Interviewer: The target is an IrrE N-terminal-like domain-containing protein, or one domain of it: MFDEMITKQEELIKKFKTRDPFKLCEHLKIHIFFENLGNTYGYFNTFKQAKMIHINRNILEHEQKFTCAHELKHALFDSNINTPFLSENTLISVDKIEMQANYFATRLLIEDVKKFDTHQKLLQYYGIPLEMERFIKHLRY

The starting binder is a nanobody, numbered sequentially rather than by an antibody scheme: QLQLVESGGGLVQAGGSMRLSCAASRNIRRYIMGWHRQAPGKQRELVAKIGGWSANYADSVKGRFTISRDNTKNTVYLQMNSLKVEDTAVYYCAAKDGATDKEYWGQGTQVTVSS

The two are predicted to dock like this:
């Protein structure tokens, strides 16, 4: 269901005129909490009707942005299942749900592919984990 | 209670390279780790910081310095290449807890770049 996920992402970007996951969450009334999460980068949960994204305060700002984008996918498509915490091991996950969230986040945060002569420079510029290179090989230059 | 001890400083010729190390007394995985420097008569400035998977650098060192961390050894490194006289400073290792804004600092190591 990549097509449905990508169609929704493009709809949100067009409607709210931003790729910033924090601004998207604000528009979608998804609550953001910054807390000390130890080795966990972030996670998504619901409480009653409220959608909540929890982000580690002890990571860099662009890492928080990727984490928010990853958990936003869960908030949009996976709100009625248990999703794992985002951590170092989850970045390399081959689990379908986590791969989709990583792809969603990577695609959301990349604004211009053509500015960069390597995938590594592209990922570093946008603050995206290098493990996401597996997803940008499918992007057309 | 987090203790940080820098090593690897000394005298180096301009254009040369040097690697600084920072040994921590406890697990550093929970902290944003960084290097700062203070030249004589100047304010302490951020050189580099490293989070979960990425790093930020001061504009004056981009492309020349590389910060890295080895959480299994509780150690942070600063690889300094293409050194300039203006890089001369005391270099401090720092750890920051983003939730409380509490900072931990080492005692510093002198780096002197001669022309």
């Amino acid at each position: 269901m990549f097509d449905e996920m990508i169609t929704k992402q493009e709809e949100l970007i067009k409607k709210f005129k931003t790729r910033d996951p924090f601004k998207l969450c604000e528009h979608l009334k998804i609550h953001i909490f910054f807390e000390n999460l130890g080795n966990t980068y972030g996670y998504f949960n619901t409480f009653k009707q409220a959608k909540m994204i929890h982000i580690n305060r002890n990571i860099l700002e662009h890492e928080q942005k990727f984490t928010c984008a990853h958990e936003l996918k869960h908030a949009l498509f996976d709100s009625n299942i248990n999703t794992p915490f985002l951590s170092e091991n989850t970045l390399i996950s081959v689990d379908k749900i986590e791969m989709q969230a990583n792809y969603f986040a990577t695609r959301l945060l990349i604004e211009d592919v053509k500015k960069f002569d390597t995938h590594q420079k592209l990922l570093q510029y946008y603050g995206i984990p290098l493990e996401m290179e597996r997803f940008i090989k499918h992007l057309r230059y | 209670q987090l203790q940080l001890v820098e090593s690897g400083g000394g005298l180096v010729q301009a254009g040369g390279s040097m690697r600084l190390s920072c040994a921590a007394s406890r697990n550093i995985r929970r902290y944003i780790m960084g290097w700062h420097r203070q030249a004589p008569g100047k304010q302490r400035e951020l050189v580099a910081k490293i989070g979960g998977w990425s790093a930020n650098y001061a504009d004056s060192v981009k492309g020349r310095f590389t910060i890295s961390r080895d959480n299994t050894k509780n150690t942070v490194y600063l690889q300094m290449n293409s050194l300039k006289v203006e890089d001369t400073a005391v270099y401090y290792c720092a750890a920051k807890d983003g939730a409380t804004d509490k900072e931990y600092w080492g005692q510093g190591t002198q780096v002197t770049v001669s022309s």

How does it sit?

Designer: Every structure and outcome here is computed, not measured. In the binder's CDR1 loop, R29 rests on target N39, and I32 on N58, I59 and L60. In CDR2, K49 meets target L60, while G52, W53 and S54 hydrogen-bond to target E63. W53 also lies against target Y41, F66 and P129 and bonds to G127's backbone. In CDR3, G98's backbone bonds to target N58.

Interviewer: Binder G52 offers only that backbone bond. Does G to K at position 52 affect predicted binding?

Designer: It seems to: predicted binding improves greatly. Lysine keeps the bond and lies against target Y41, I59 and E63, its long chain probably filling empty space. This becomes the running best.

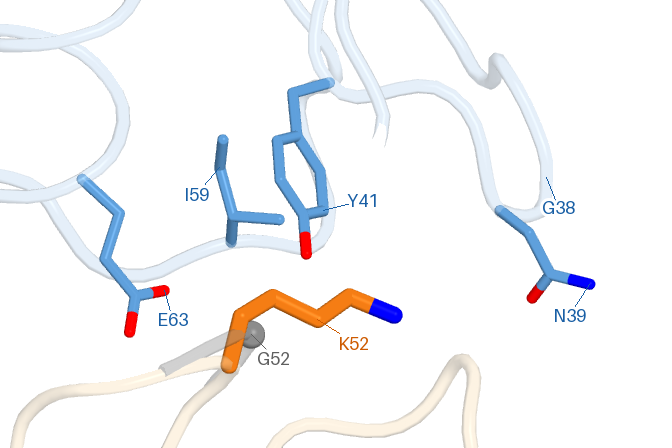
G to K at position 52 near target Y41, I59 and E63, with the old residue gray, the new orange and the target blue. Each close-up shows one of several predicted models, with close polar atoms joined by dashes; a bond that most other predictions lack is treated as absent in the text.

Interviewer: Binder R30 grazes target N39, and S54 touches and bonds to E63. With R to T at position 30 and S to T at position 54, is modelled binding tighter?

Designer: No, it is predicted to be essentially unchanged. T30 still grazes target N39, and T54 adds contact with G127 to no evident benefit. The running best stays.

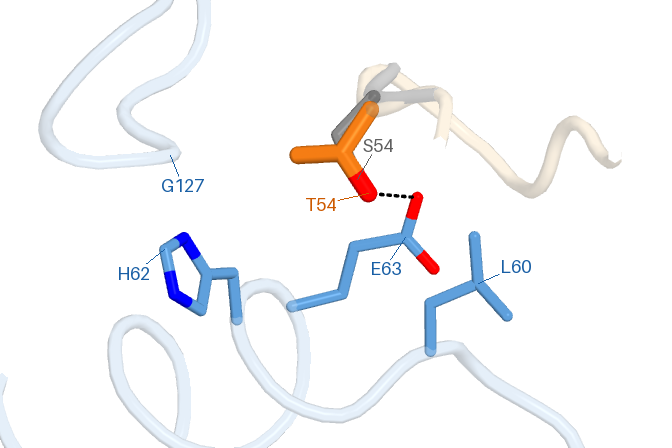
S to T at position 54 near target E63 and G127.

Interviewer: Binder D97 has no stable target contact. Your verdict on D to G at position 97: tighter, looser or the same?

Designer: Tighter in the prediction, and carried forward. G97 only brushes target N58, but the backbones of binder G98 and A99 now bond to target N36, and binder R30 meets target G38. Glycine probably lets the loop settle differently.

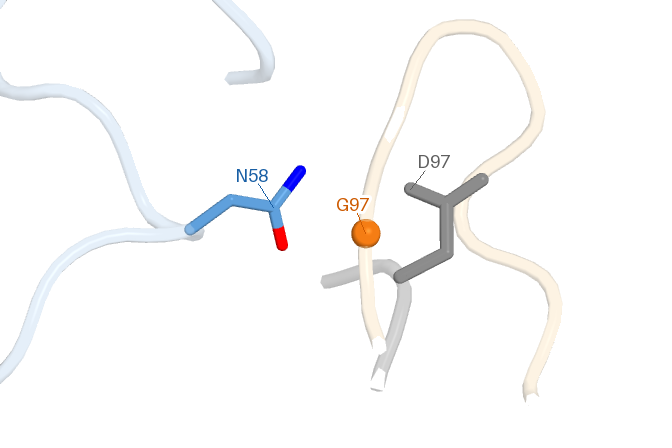
D to G at position 97 near target N58.

Interviewer: Binder D101 now hydrogen-bonds to target N36 and N58 and forms a salt bridge with R57. Does D to H at position 101 gain or lose computed affinity?

Designer: It loses computed affinity and is dropped. Histidine touches target R57 and bonds to N58, but the salt bridge and the loop's bonds to N36 disappear. New bonds from binder R30 to target N39 and binder G98 to target N58 apparently cannot compensate.

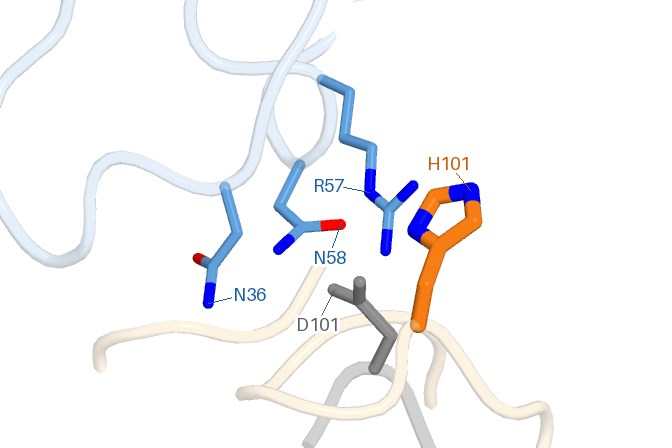
D to H at position 101 near target N36, R57 and N58.

Interviewer: Binder W53 nestles among target Y41, E63, F66, L91 and P129, bonding to E63 and G127. Does W to F at position 53 matter?

Designer: It seems to: predicted binding weakens sharply, so W53 stays. Phenylalanine reaches target I128 but loses L91 and the G127 bond. Its smaller ring, lacking tryptophan's NH donor, is the likely cause.

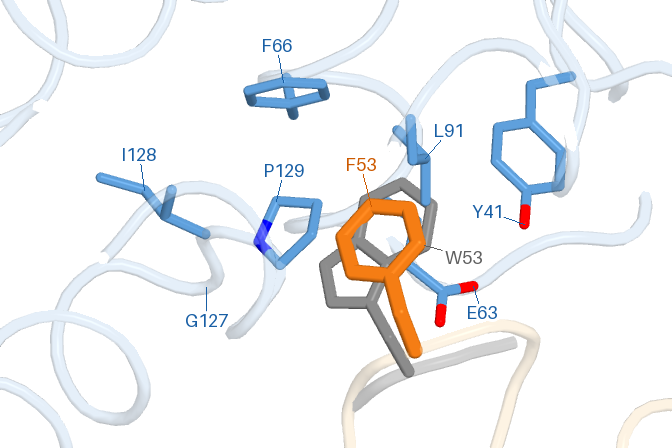
W to F at position 53 near target Y41, F66, L91 and G127.

Interviewer: Binder K49 rests on target L60, and G98's backbone bonds to N36. Do K to R at position 49 and G to Y at position 98 tighten modelled binding?

Designer: No; it is predicted to be far weaker, and neither is kept. The variant cannot be placed reliably, so contacts offer no explanation, and either mutation could be responsible.

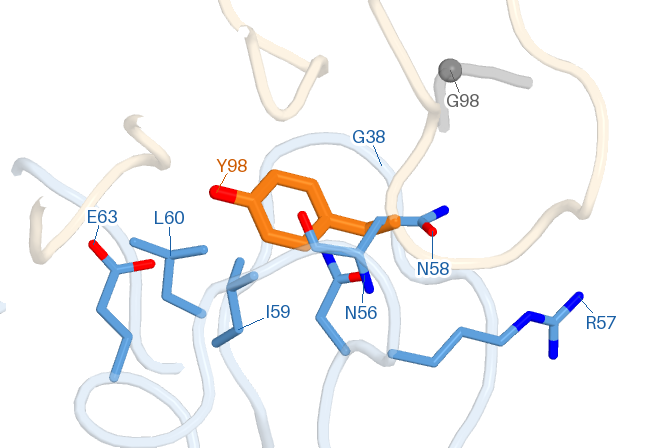
G to Y at position 98, overlaid on the earlier pose near target R57 and N58.

Interviewer: Binder A55 skims target L60, while W53 occupies its pocket by Y41 and F66. Your verdict on W to F at position 53 with A to T at position 55?

Designer: Much looser as modelled, with no dependable pose, so both are discarded. Phenylalanine alone already does badly, leaving threonine's effect unknown.

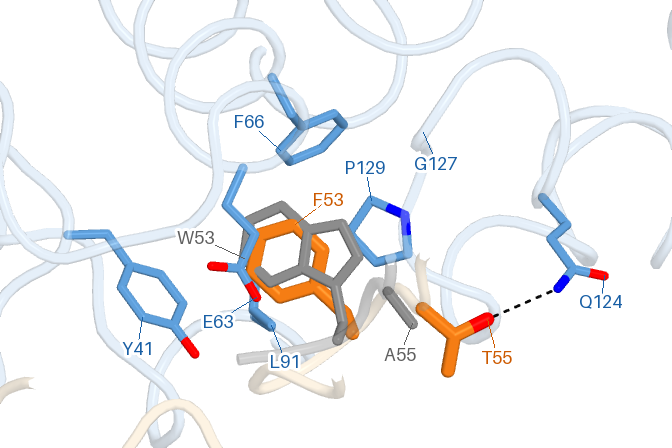
W to F at position 53 and A to T at position 55, with target Y41, E63 and F66.

Interviewer: Binder R30 now touches target G38, and S54 still bonds to E63. On this background, do R to T at position 30 and S to T at position 54 gain or lose predicted affinity?

Designer: The variant gains predicted affinity and becomes the running best. T30 touches target G38 and N39, and T54 adds G127, though binder A99 loses its N36 bond. Neither mutation can take sole credit. Only position 97 differs from the pair's earlier test, so the benefit may depend on that glycine.

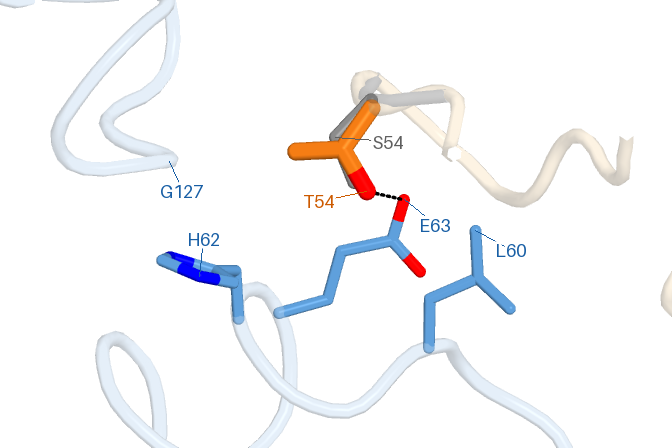
S to T at position 54 near target H62, E63 and G127.

Interviewer: Binder K52 lies along target Y41, I59 and E63. Does reverting it, K to G at position 52, have an effect?

Designer: It seems to: computed binding weakens. Only the backbone bond to target E63 remains, supporting the idea that lysine's packing matters. K52 stays.

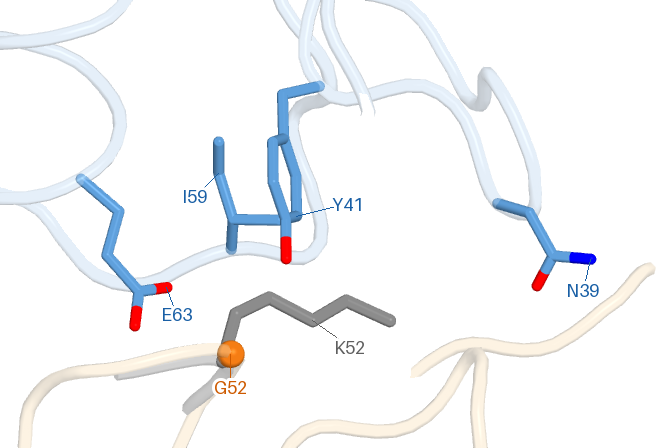
K to G at position 52 near target Y41, I59 and E63.

Interviewer: Binder G51 lightly meets target L60 and E63, and D101 engages N36, R57 and N58. With G to V at position 51 and D to S at position 101, is predicted binding tighter?

Designer: No; it is expected to be far weaker, and both are dropped. Losing the salt bridge could contribute, but there is no trustworthy pose, and the two effects cannot be separated.

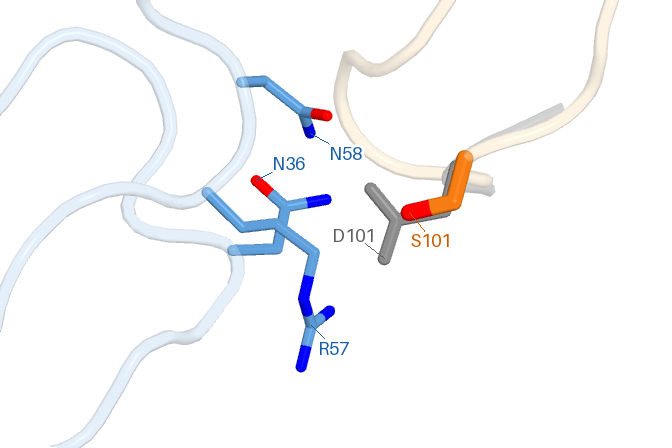
D to S at position 101, overlaid on the earlier pose near target N36, R57 and N58.

Interviewer: Binder G97 just brushes target N58. Your verdict on G to A at position 97?

Designer: Much looser, by prediction, so G97 stays. Alanine still brushes N58, but binder G98 switches its bond from target N36 to N58, and D101 lets go of N36. Even a methyl group seems to disturb the loop.

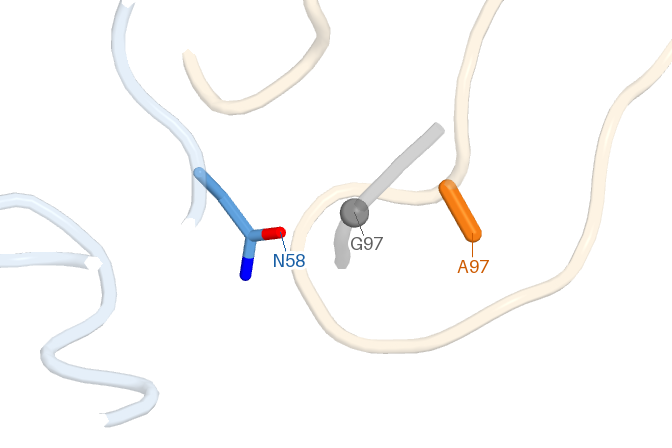
G to A at position 97 near target N58.

Interviewer: Binder T30 rests against target G38 and N39. Does T to N at position 30 gain or lose modelled affinity?

Designer: Neither; modelled affinity is about the same, and T30 remains. Asparagine keeps both contacts and adds a hydrogen bond to target N39, perhaps merely replacing one with water.

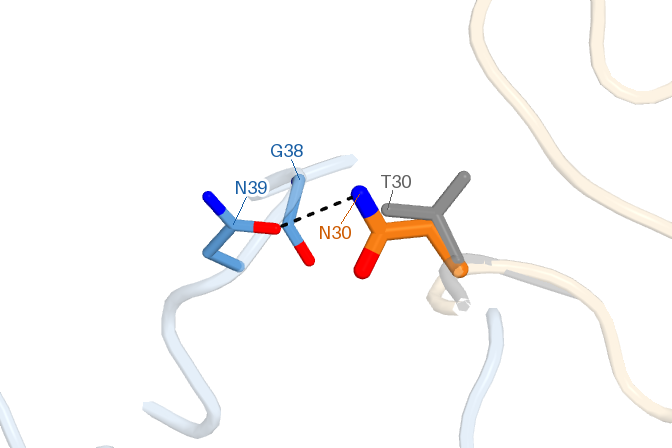
T to N at position 30 near target G38 and N39.

Interviewer: Binder T54 bonds to target E63 through backbone and side chain, and touches G127. Does T to G at position 54 change anything?

Designer: It seems to: predicted binding falls steeply, so T54 stays. Glycine keeps only the backbone bond, although binder A99 regains its bond to target N36. The lost hydroxyl and packing probably outweigh that.

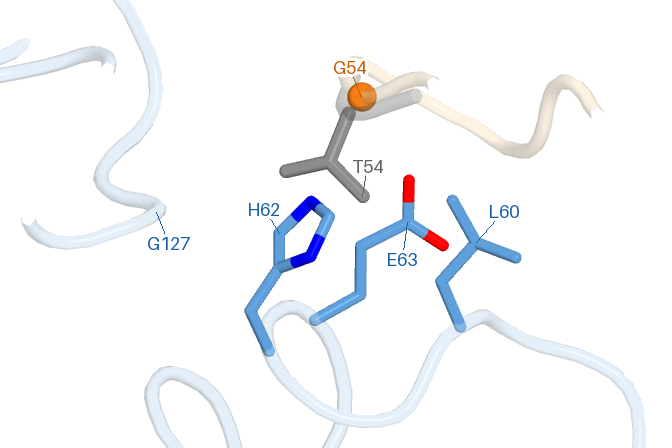
T to G at position 54 near target E63 and G127.

Interviewer: Binder W53 sits against target Y41 and F66, and D101 pairs with R57. Do W to V at position 53 and D to H at position 101 tighten computed binding?

Designer: No; computed binding is far weaker, with no reliable placement, and neither is kept. Histidine is unfavorable alone, and valine probably underfills the pocket, though its share is not isolated.

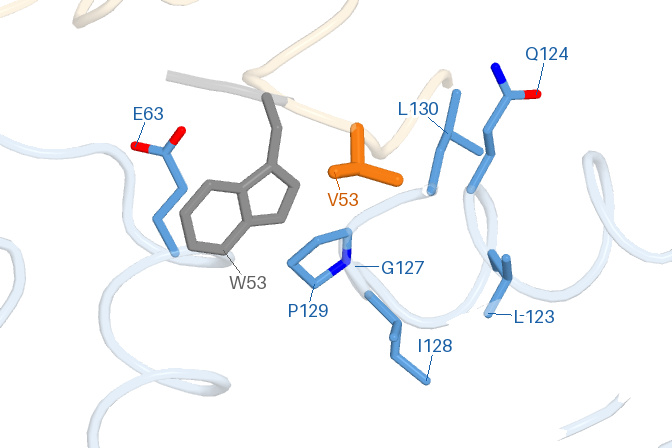
W to V at position 53 near target E63, G127 and P129.

Interviewer: Binder D101 holds target N36, R57 and N58. Your verdict on D to T at position 101?

Designer: Far looser in the model, so D101 stays. Threonine makes no lasting target contact, and binder T30 loses target N39. As with histidine, the missing negative charge is a likely cause.

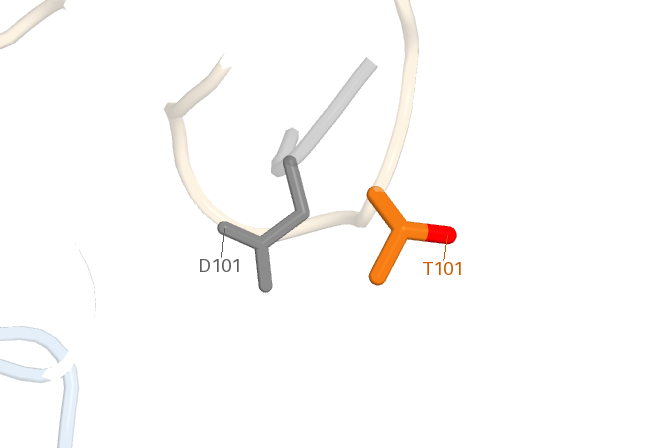
D to T at position 101, with the old binder overlaid on the new pose.

Interviewer: Binder R29 now forms a salt bridge with target E88. Does R to K at position 29 gain or lose predicted affinity?

Designer: Neither; predicted affinity is essentially unchanged. Lysine preserves the bridge, suggesting either positive side chain serves. The running best keeps R29.

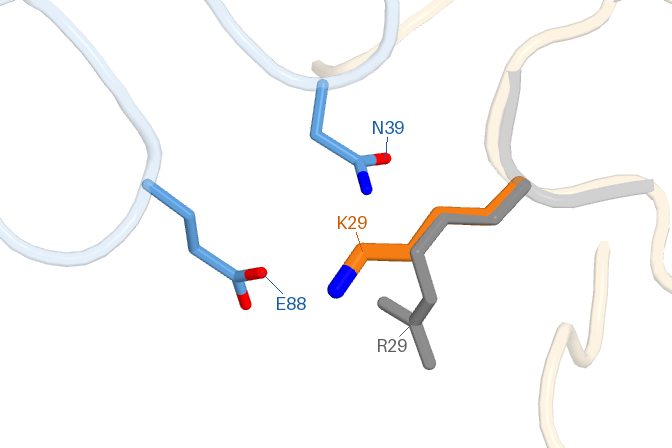
R to K at position 29 near target N39 and E88.

Interviewer: Binder G97 has only glancing contact with target N58. Does G to N at position 97 affect modelled binding?

Designer: It seems to: modelled binding weakens greatly, and the mutation is dropped. N97 and G98 bond to target N58, and A99 touches N36, but G98 and D101 lose their N36 bonds, and T30 loses target N39. Again, a side chain here appears to reshape the loop.

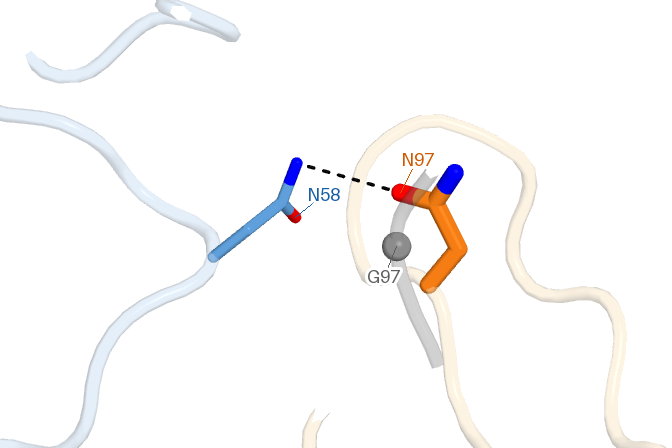
G to N at position 97 near target N58.

Interviewer: Which design is best overall?

Designer: The one carrying T30, K52, T54 and G97, predicted to bind far better than the start, with a confidently modelled interface: QLQLVESGGGLVQAGGSMRLSCAASRNIRTYIMGWHRQAPGKQRELVAKIGKWTANYADSVKGRFTISRDNTKNTVYLQMNSLKVEDTAVYYCAAKGGATDKEYWGQGTQVTVSS

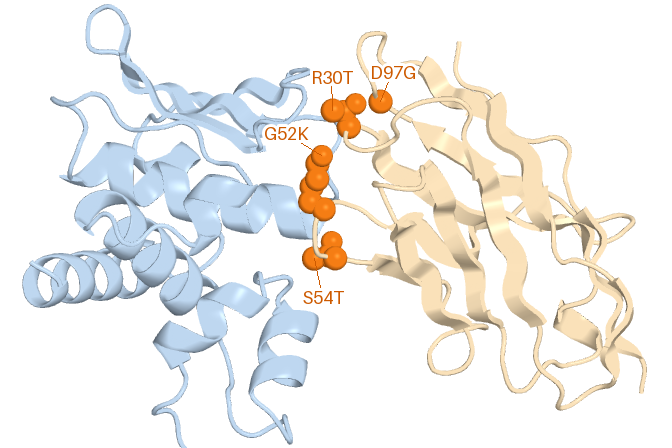
The final complex, with the target pale blue, the binder pale orange and side chains changed from the start as orange spheres.

Interviewer: What does this target want from a binder?

Designer: The predictions favor a CDR2 gathered around target E63: lysine's long chain at 52, tryptophan's broad ring and NH at 53, and a small hydroxyl-bearing residue at 54, best as threonine paired with T30. In CDR3, they favor glycine at 97, apparently letting the loop reach target N36, and aspartate at 101 facing target R57. Binder position 29 accepts arginine or lysine, and 30 threonine or asparagine. They disfavor shrinking 52, 53 or 54, adding a side chain at 97, or removing the charge at 101.